# Fitting an antibody to a loop and its neighbouring strands on IF-1

A surface that mixes exposed hydrocarbon with charged groups poses an awkward problem: a binder has to cover the greasy parts while leaving the polar ones with either water or a new partner. The site here, on translation initiation factor IF-1 from Thermus thermophilus, was such a surface, and the binder was an antibody Fv. All structures and outcomes below were computed, and none was checked by experiment.

Target sequence: MAKEKDTIRTEGVVTEALPNATFRVKLDSGPEILAYISGKMRMHYIRILPGDRVVVEITPYDPTRGRIVYRK

Starting design: VH: QVQLVQSGAEVKKPGASVKVSCKASGYIFPYYSVNWMRQAPGQGLEWMGWIWPLVNATTYADKFQGRVTFTLDTSISTAYMELSRLRSDDTAVYYCARIFLDPGKLISYWGQGTLVTVSS VL: DVVMTQSPLSLPVTLGQPASISCRSSQSVLGDDGNDRLHWYLQKPGQSPQLLIYLASNRASGVPDRFSGSGSGTDFTLKISRVEAEDVGVYYCMQTLSISLTFGQGTKLEIK

Predicted starting complex, target first:
Amino acid sequence: MAKEKDTIRTEGVVTEALPNATFRVKLDSGPEILAYISGKMRMHYIRILPGDRVVVEITPYDPTRGRIVYRK
Amino acid sequence: QVQLVQSGAEVKKPGASVKVSCKASGYIFPYYSVNWMRQAPGQGLEWMGWIWPLVNATTYADKFQGRVTFTLDTSISTAYMELSRLRSDDTAVYYCARIFLDPGKLISYWGQGTLVTVSS
Amino acid sequence: DVVMTQSPLSLPVTLGQPASISCRSSQSVLGDDGNDRLHWYLQKPGQSPQLLIYLASNRASGVPDRFSGSGSGTDFTLKISRVEAEDVGVYYCMQTLSISLTFGQGTKLEIK
Repeated sequence: MAKEKDTIRTEGVVTEALPNATFRVKLDSGPEILAYISGKMRMHYIRILPGDRVVVEITPYDPTRGRIVYRK
Repeated sequence: QVQLVQSGAEVKKPGASVKVSCKASGYIFPYYSVNWMRQAPGQGLEWMGWIWPLVNATTYADKFQGRVTFTLDTSISTAYMELSRLRSDDTAVYYCARIFLDPGKLISYWGQGTLVTVSS
Repeated sequence: DVVMTQSPLSLPVTLGQPASISCRSSQSVLGDDGNDRLHWYLQKPGQSPQLLIYLASNRASGVPDRFSGSGSGTDFTLKISRVEAEDVGVYYCMQTLSISLTFGQGTKLEIK
């Protein structure tokens, strides 16, 4: 857990790439969410493809939208 | 219609524990967090923490760390809050709540509250 | 934690007159989608809190149009254009940007 207490990180696998740098990610816990690529990853030209394992930041108050912060 | 129905009022002695239940209907329990709040008589709302099965995580507010435990029984859509080593200043109404965005709209469901009275 | 500070804490109002409640947060509650994660609740005597305004300015279902919310970032205002007897209770602002929920201290609205 980050010390800022602002987000929770969890892992999943990208199942679909969508327009506008958004993706469907099946979380290891089972459910599928929508996620968008972080600005930092965008600046470093990180490509996300179906099948990639990613780390997603989510909050309990907007759990259906996540932010991809790391590609494994 | 989503409802959160809490267990009934409790009277406890200092040093005891209390376990409040919060039964949910009308939604899939594993996706959404359950928040717990309390409100002492004449005071404001105080967040105690949440349990969130989607990420298998639980967070407790610092004030309650070590005394509070949140659990779930997903087979009956019920969340539990247990507070131990009760003191008289734990007298409050305890609420469970489900609070989340459903694209563009905040969903906010609260239980009816459970009065816990701690007196010698 | 994001500290929410309300003013006033006590608000006596004459029926039919306007009322205004301020909420300030210790840091921005603006989300990545451009929406402020700031909400207003009314707790009527003996009841659970009820959502009035979400995302700073949107009225919840069934909330009369005499209630409005405004502001951005760290400064937010709830306004009641004409106070009615049913508006009595304690008003709370609350933020959902962080994983820890925080509430303002509450503003008790009374008819004088």

Binder residues carry the prefix VH or VL, and residues without one belong to the target. Numbering is sequential along each chain and follows no antibody scheme.

At the start, VH W52 lay against the target's strand residues I8 and I58 and loop residues T59, P60 and P63. In the same loop, Y61 hydrogen-bonded to VH N35 and touched VH F100, VL T96 and VL L101, while D62 formed a salt bridge with VL R37.

## VL L101→S

In the VL L101→S variant, the predicted interaction with the target was strengthened. This CDR-L3 position touched Y61 both as leucine and as serine, but Y61 now also hydrogen-bonded to the framework residue VH W47 and rested against VH W50 and VH I99. Leucine's particular shape may have kept the tyrosine from settling between the chains. The substitution was carried forward.

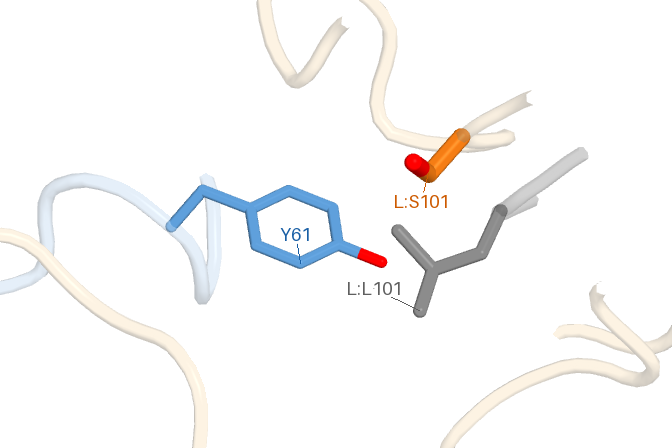
VL L101→S beside target Y61, with the old side chain in gray, the new one in orange and the target in blue. Throughout, dashed lines are the polar contacts of just the one model drawn; the text counts only contacts that most of the models share.

## VH W52→T

Predicted binding, given VH W52→T, dropped sharply. The CDR-H2 tryptophan had spanned I8, I58, T59, P60 and P63, whereas threonine only grazed I8, and the binder shifted on the target. A short side chain probably could not replace the broad indole face over this largely nonpolar patch. Tryptophan stayed.

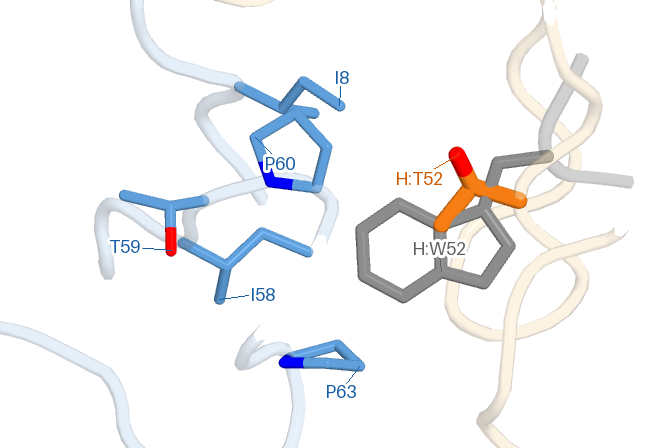
VH W52→T with target I8, I58, T59, P60 and P63.

## VH P103→Y

The VH P103→Y variant was modelled to associate slightly more readily than the best design so far. Proline at this CDR-H3 position had brushed T64, and tyrosine made no consistent contact in this model, so the contacts did not explain the gain. The tyrosine was kept alongside VL S101.

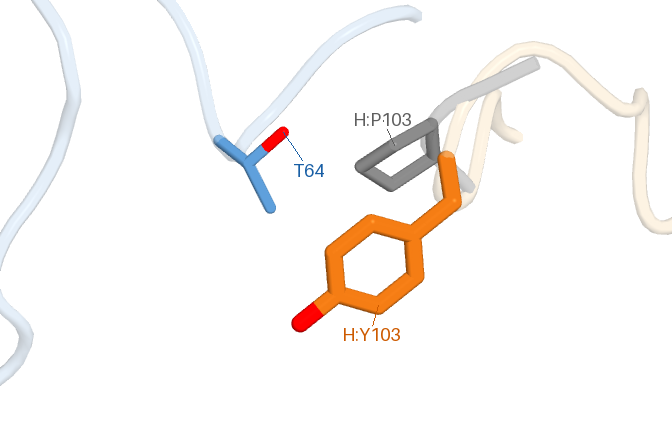
VH P103→Y near target T64.

## VH F100→Y

With VH F100→Y, the computed interaction was about the same. Either ring at this CDR-H3 position lay against Y61 and P63, which suggested that the shared aromatic surface did the work and the hydroxyl added little. Phenylalanine was retained.

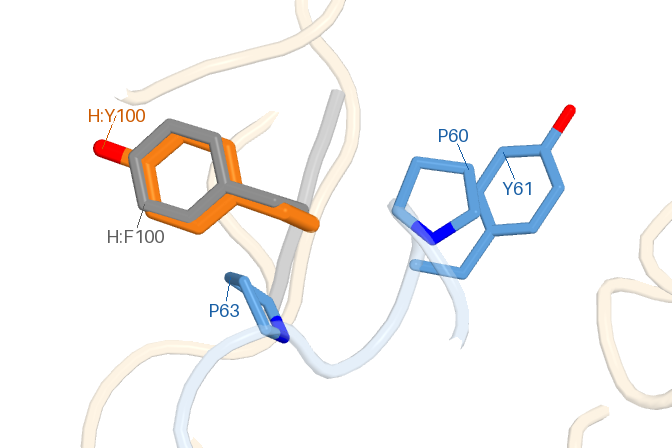
VH F100→Y with target P60, Y61 and P63.

## VH V55→M and VL D32→V

Predicted binding fell when VH V55→M and VL D32→V were made together. In CDR-H2, methionine kept valine's contact with I58 and also reached M1 and S29. In CDR-L1, valine still touched Y36 but could not make aspartate's hydrogen bond to it. That loss was a plausible cost, although neither substitution was tested alone. Both were discarded.

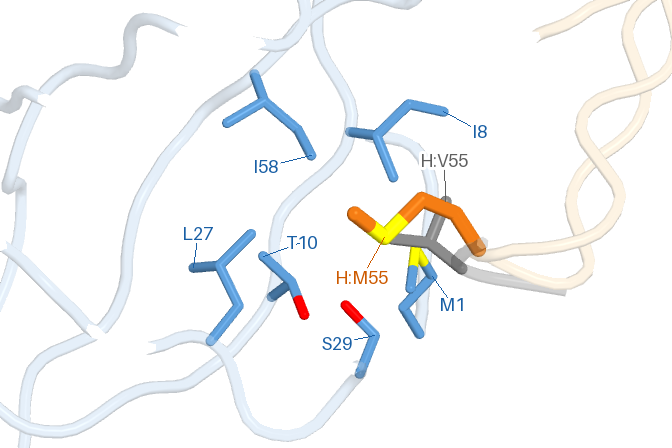
VH V55→M with target M1, I8, T10, L27, S29 and I58.

## VL S101→I

The VL S101→I variant was expected to associate about as readily as the best design so far. Isoleucine still touched Y61. The hydrogen bond from VH W47 to Y61 disappeared, while VH Y31 gained contacts with P63 and T64, perhaps in compensation. Since isoleucine is as large as leucine, serine's earlier advantage was unlikely to be a matter of size alone. Serine stayed.

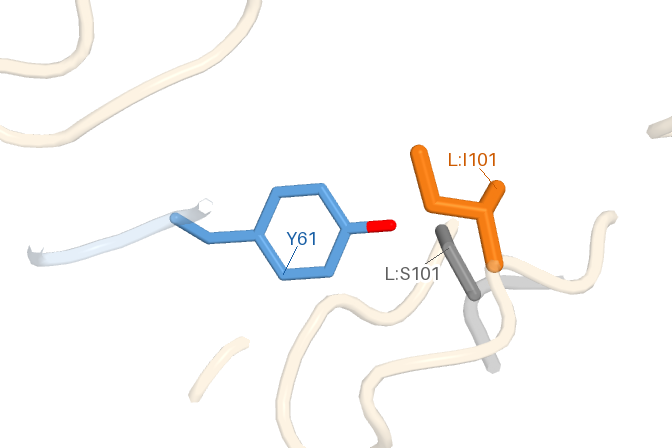
VL S101→I beside target Y61.

## VH S33→P and VL V29→L

In the design combining VH S33→P and VL V29→L, the predicted interaction was slightly strengthened. Serine in CDR-H1 had scarcely reached P60, whereas proline sat against it, pairing nonpolar rings. VL position 29, in CDR-L1, had no lasting target contact before or after. Elsewhere, VH Y31 gained G30, and the VH L101 backbone hydrogen-bonded to T64. The gain could not be assigned to either substitution, and both were carried forward.

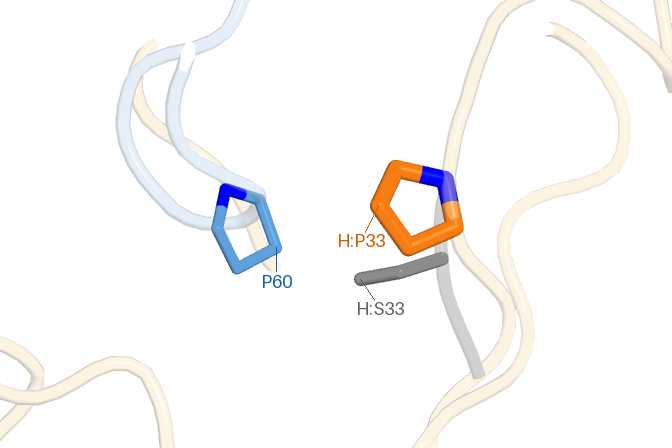
VH S33→P beside target P60.

## VL L97→F

Given VL L97→F, modelled binding dropped. Neither side chain at this CDR-L3 position engaged the target consistently, so there was no direct explanation. VH W50 lost I8 and VH V55 lost T10, hinting at an indirect effect on how the Fv sat. Leucine was retained.

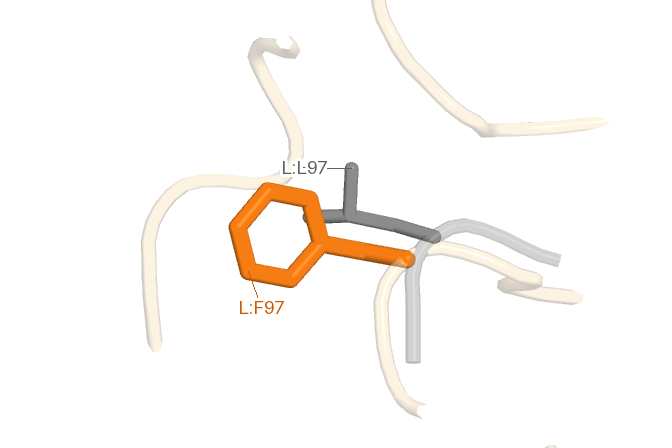
VL L97→F, with no target residue close enough to be drawn.

## VH D102→Q

The VH D102→Q variant was predicted to associate less readily than the best design so far. Both side chains only skimmed T64, but the neighbouring VH L101 lost its backbone hydrogen bond to that residue. Aspartate may have helped to shape CDR-H3 in a way that the longer, neutral glutamine could not. The substitution was dropped.

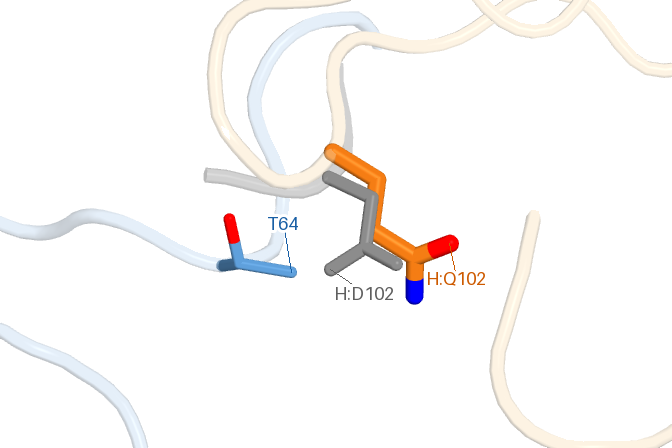
VH D102→Q near target T64.

## VH D102→T

In the VH D102→T variant, the computed interaction was greatly weakened. Contact with T64 remained marginal, and the VH L101 backbone bond to it was again lost. With both a long and a short neutral residue faring worse, aspartate's charge or geometry seemed to matter, and it stayed. The contacts did not show why threonine cost more than glutamine.

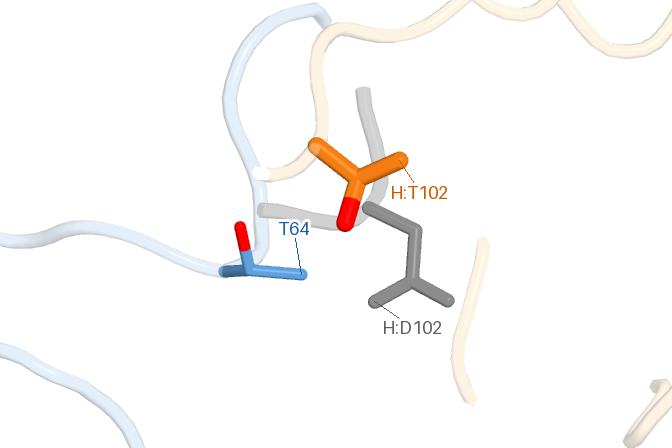
VH D102→T near target T64.

## VH L101→W

Predicted binding fell steeply with VH L101→W. This CDR-H3 leucine had rested against D62 while its backbone hydrogen-bonded to T64 and to the backbone of Y61. The variant could not be placed reliably on the target, leaving no new contacts to interpret. An indole may simply have been too bulky where the backbones came so close. Leucine remained.

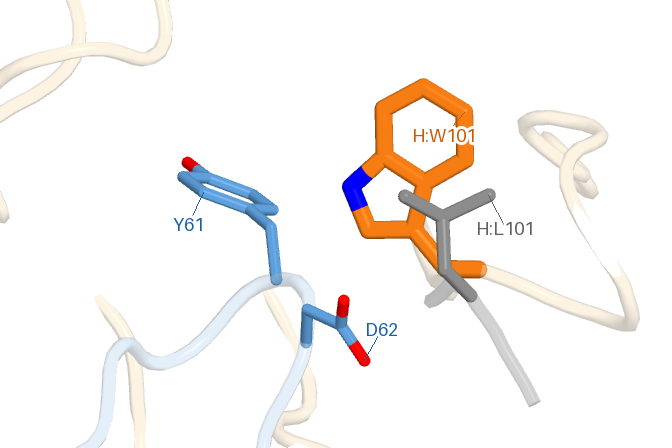
VH L101→W with target Y61 and D62.

## VH Y31→S

The VH Y31→S variant was modelled to associate less readily than the best design so far. The CDR-H1 tyrosine had covered G30 and P31, while serine found no stable contact. Glycine and proline offer a surface on which a ring can lie, and serine was probably too short to use it. Tyrosine was kept.

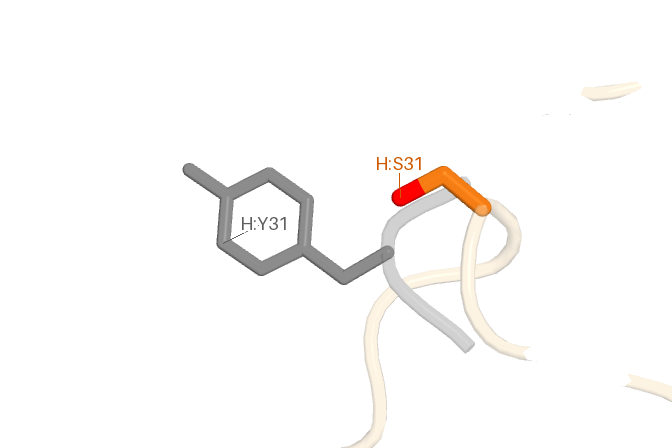
VH Y31→S, with the old binder laid onto the new pose and no target residue close enough to be drawn.

## VH F100→V

With VH F100→V, the predicted interaction was weakened. Valine kept the contact with P63 but no longer reached Y61, and VH W50 lost Y61 too. Taken with the neutral result for tyrosine, this suggested that the position needed a ring's reach to meet both target residues. Phenylalanine stayed.

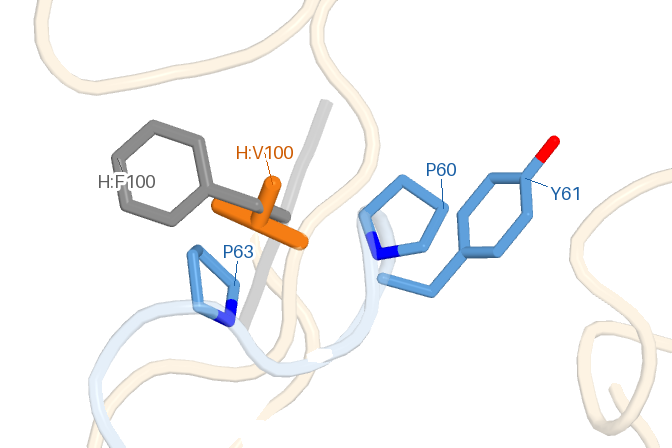
VH F100→V with target P60, Y61 and P63.

## VH Y31→H

Computed binding, given VH Y31→H, slipped slightly. Histidine preserved the contacts with G30 and P31, although the VH L101 backbone bond to T64 was lost. The smaller, more polar ring seemed to supply much of what tyrosine offered and serine lacked, but it was not adopted.

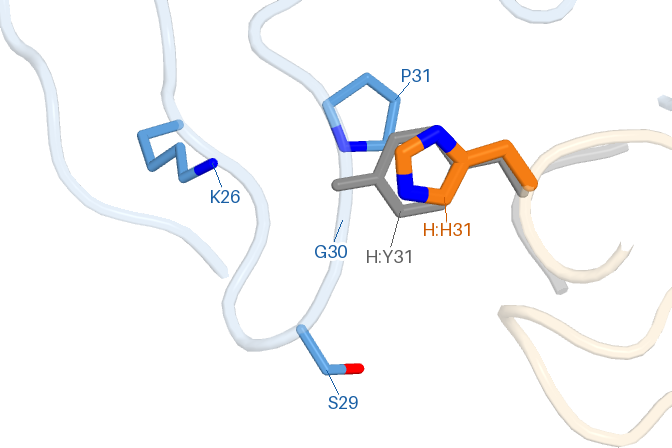
VH Y31→H with target K26, S29, G30 and P31.

## VH P33→W

The VH P33→W variant was expected to associate far less readily than the best design so far. Tryptophan traded proline's contact with P60 for I8, Y61 and P63, and the binder moved. VH W50 came away from P60 and Y61, and VH W52 from T59. The large ring apparently made its own contacts at its neighbours' expense, and it was discarded.

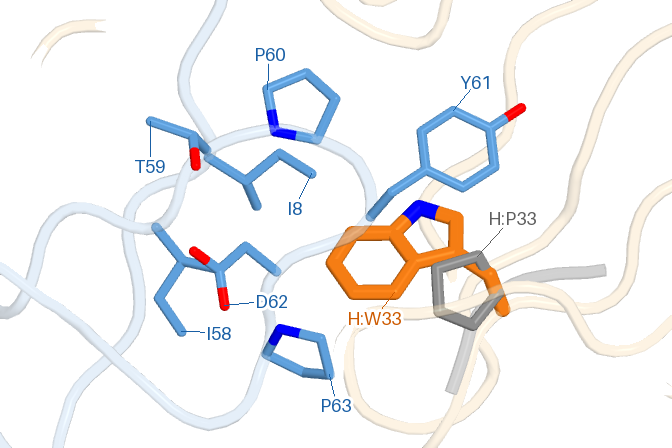
VH P33→W with target I8, I58 and the loop from T59 to P63.

## VH Y31→W and VH L101→N

In the design with VH Y31→W and VH L101→N, the predicted interaction was roughly preserved. Tryptophan still covered G30 and P31 and added a hydrogen bond to the S29 backbone. Asparagine kept leucine's contacts, including the backbone bonds, and added a hydrogen bond to D62. New hydrogen bonds often only repay the cost of displacing water, though opposing effects of the substitutions could also have cancelled. Neither was carried forward.

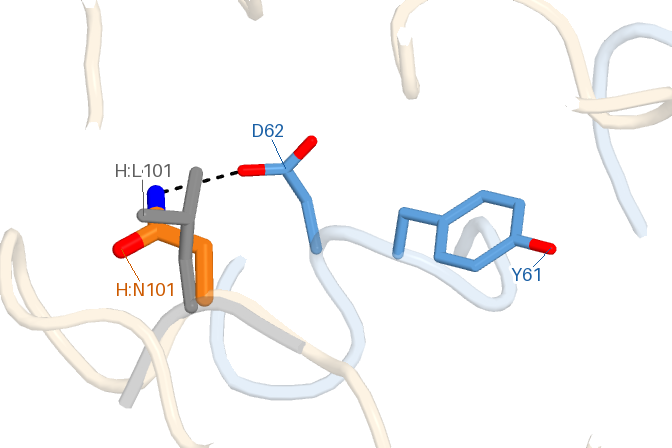
VH L101→N with target Y61 and D62.

## VH N35→W and VH W52→S

Modelled binding dropped sharply given VH N35→W and VH W52→S together. In CDR-H1, tryptophan touched Y61 without asparagine's hydrogen bond. In CDR-H2, serine gave up the broad contact of VH W52 and only grazed P60. The binder shifted, and VH W47 also lost its bond to Y61. The earlier threonine result suggested that removing VH W52 could suffice for such a loss, so the effect of VH N35→W remained uncertain. Both were set aside.

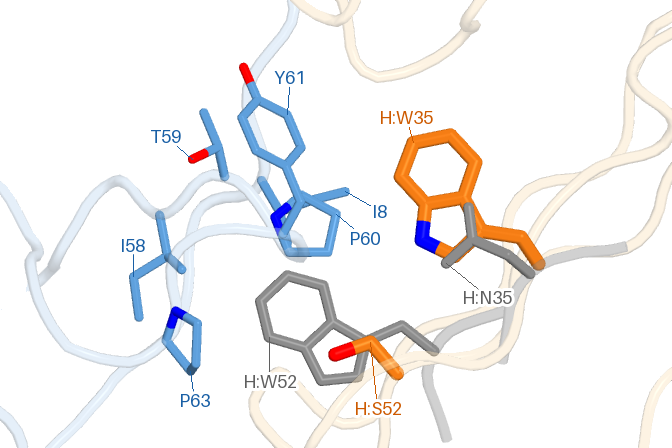
VH W52→S and VH N35→W with target I8, I58, T59, P60, Y61 and P63.

## VH P33→S

The VH P33→S reversion was predicted to associate about as readily as the best design so far. Serine again hardly reached P60, with VL L29 still in place. Proline's closer contact therefore seemed dispensable, although the pair's earlier gain was too slight to credit confidently to the leucine. Proline was retained.

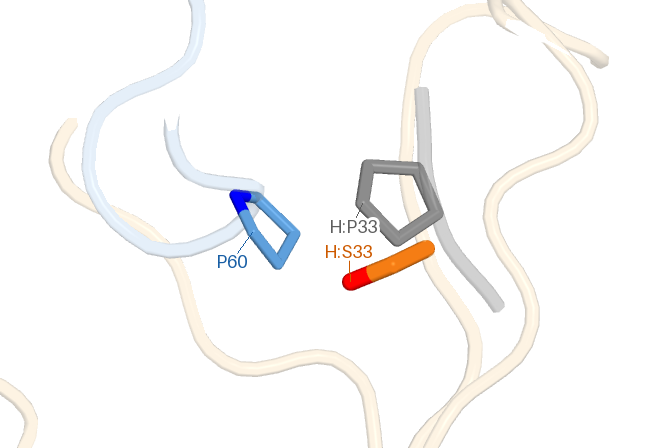
VH P33→S beside target P60.

## The final design and what the target wanted

The best design overall carried VL L101→S, VH P103→Y, VH S33→P and VL V29→L. It was predicted to bind far better than the start, with moderate confidence in the modelled interface. In this complex VH Y103 did reach the target, touching T64 and hydrogen-bonding to it and to the E32 backbone.

Final design: VH: QVQLVQSGAEVKKPGASVKVSCKASGYIFPYYPVNWMRQAPGQGLEWMGWIWPLVNATTYADKFQGRVTFTLDTSISTAYMELSRLRSDDTAVYYCARIFLDYGKLISYWGQGTLVTVSS VL: DVVMTQSPLSLPVTLGQPASISCRSSQSLLGDDGNDRLHWYLQKPGQSPQLLIYLASNRASGVPDRFSGSGSGTDFTLKISRVEAEDVGVYYCMQTLSISSTFGQGTKLEIK

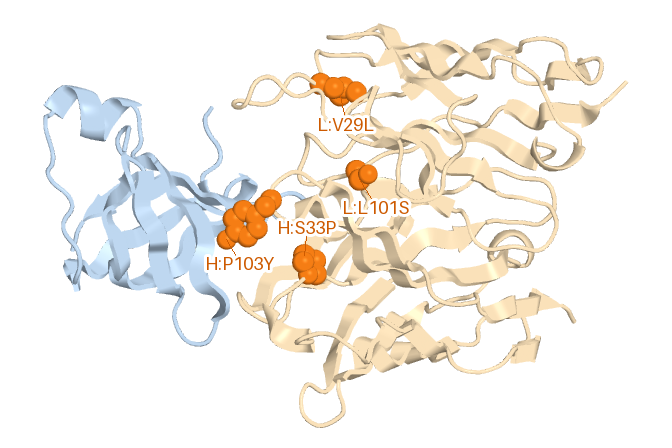
The whole final complex, with the target in pale blue, the binder in pale orange and the side chains that differ from the start as orange spheres.

The predictions favored a binder that enclosed the target loop from T59 to P63. Y61 sat between the chains, hydrogen-bonded to VH N35 and VH W47 and lined by residues including VH W50 and VH F100. At VL position 101 in that pocket, serine did better than leucine, and isoleucine about matched serine. At the edge, VL D32 and VL R37 paired with R65 and D62, though neither was tested alone.

They also favored rings over the exposed nonpolar surfaces: tryptophan at VH position 52 across I8, I58 and the loop, phenylalanine or tyrosine at VH position 100 against Y61 and P63, and a ring such as tyrosine at VH position 31 over G30 and P31. Tighter places called for proline or serine at VH position 33, and for a moderately sized residue at VH position 101 that let its backbone meet the target's.

The substitutions to avoid were tryptophan at either of those tight positions and small side chains in place of the contacting rings. Replacing VH D102 with glutamine or threonine, or VL L97 with phenylalanine, also lowered predicted binding, so a residue with little target contact was not necessarily free to change.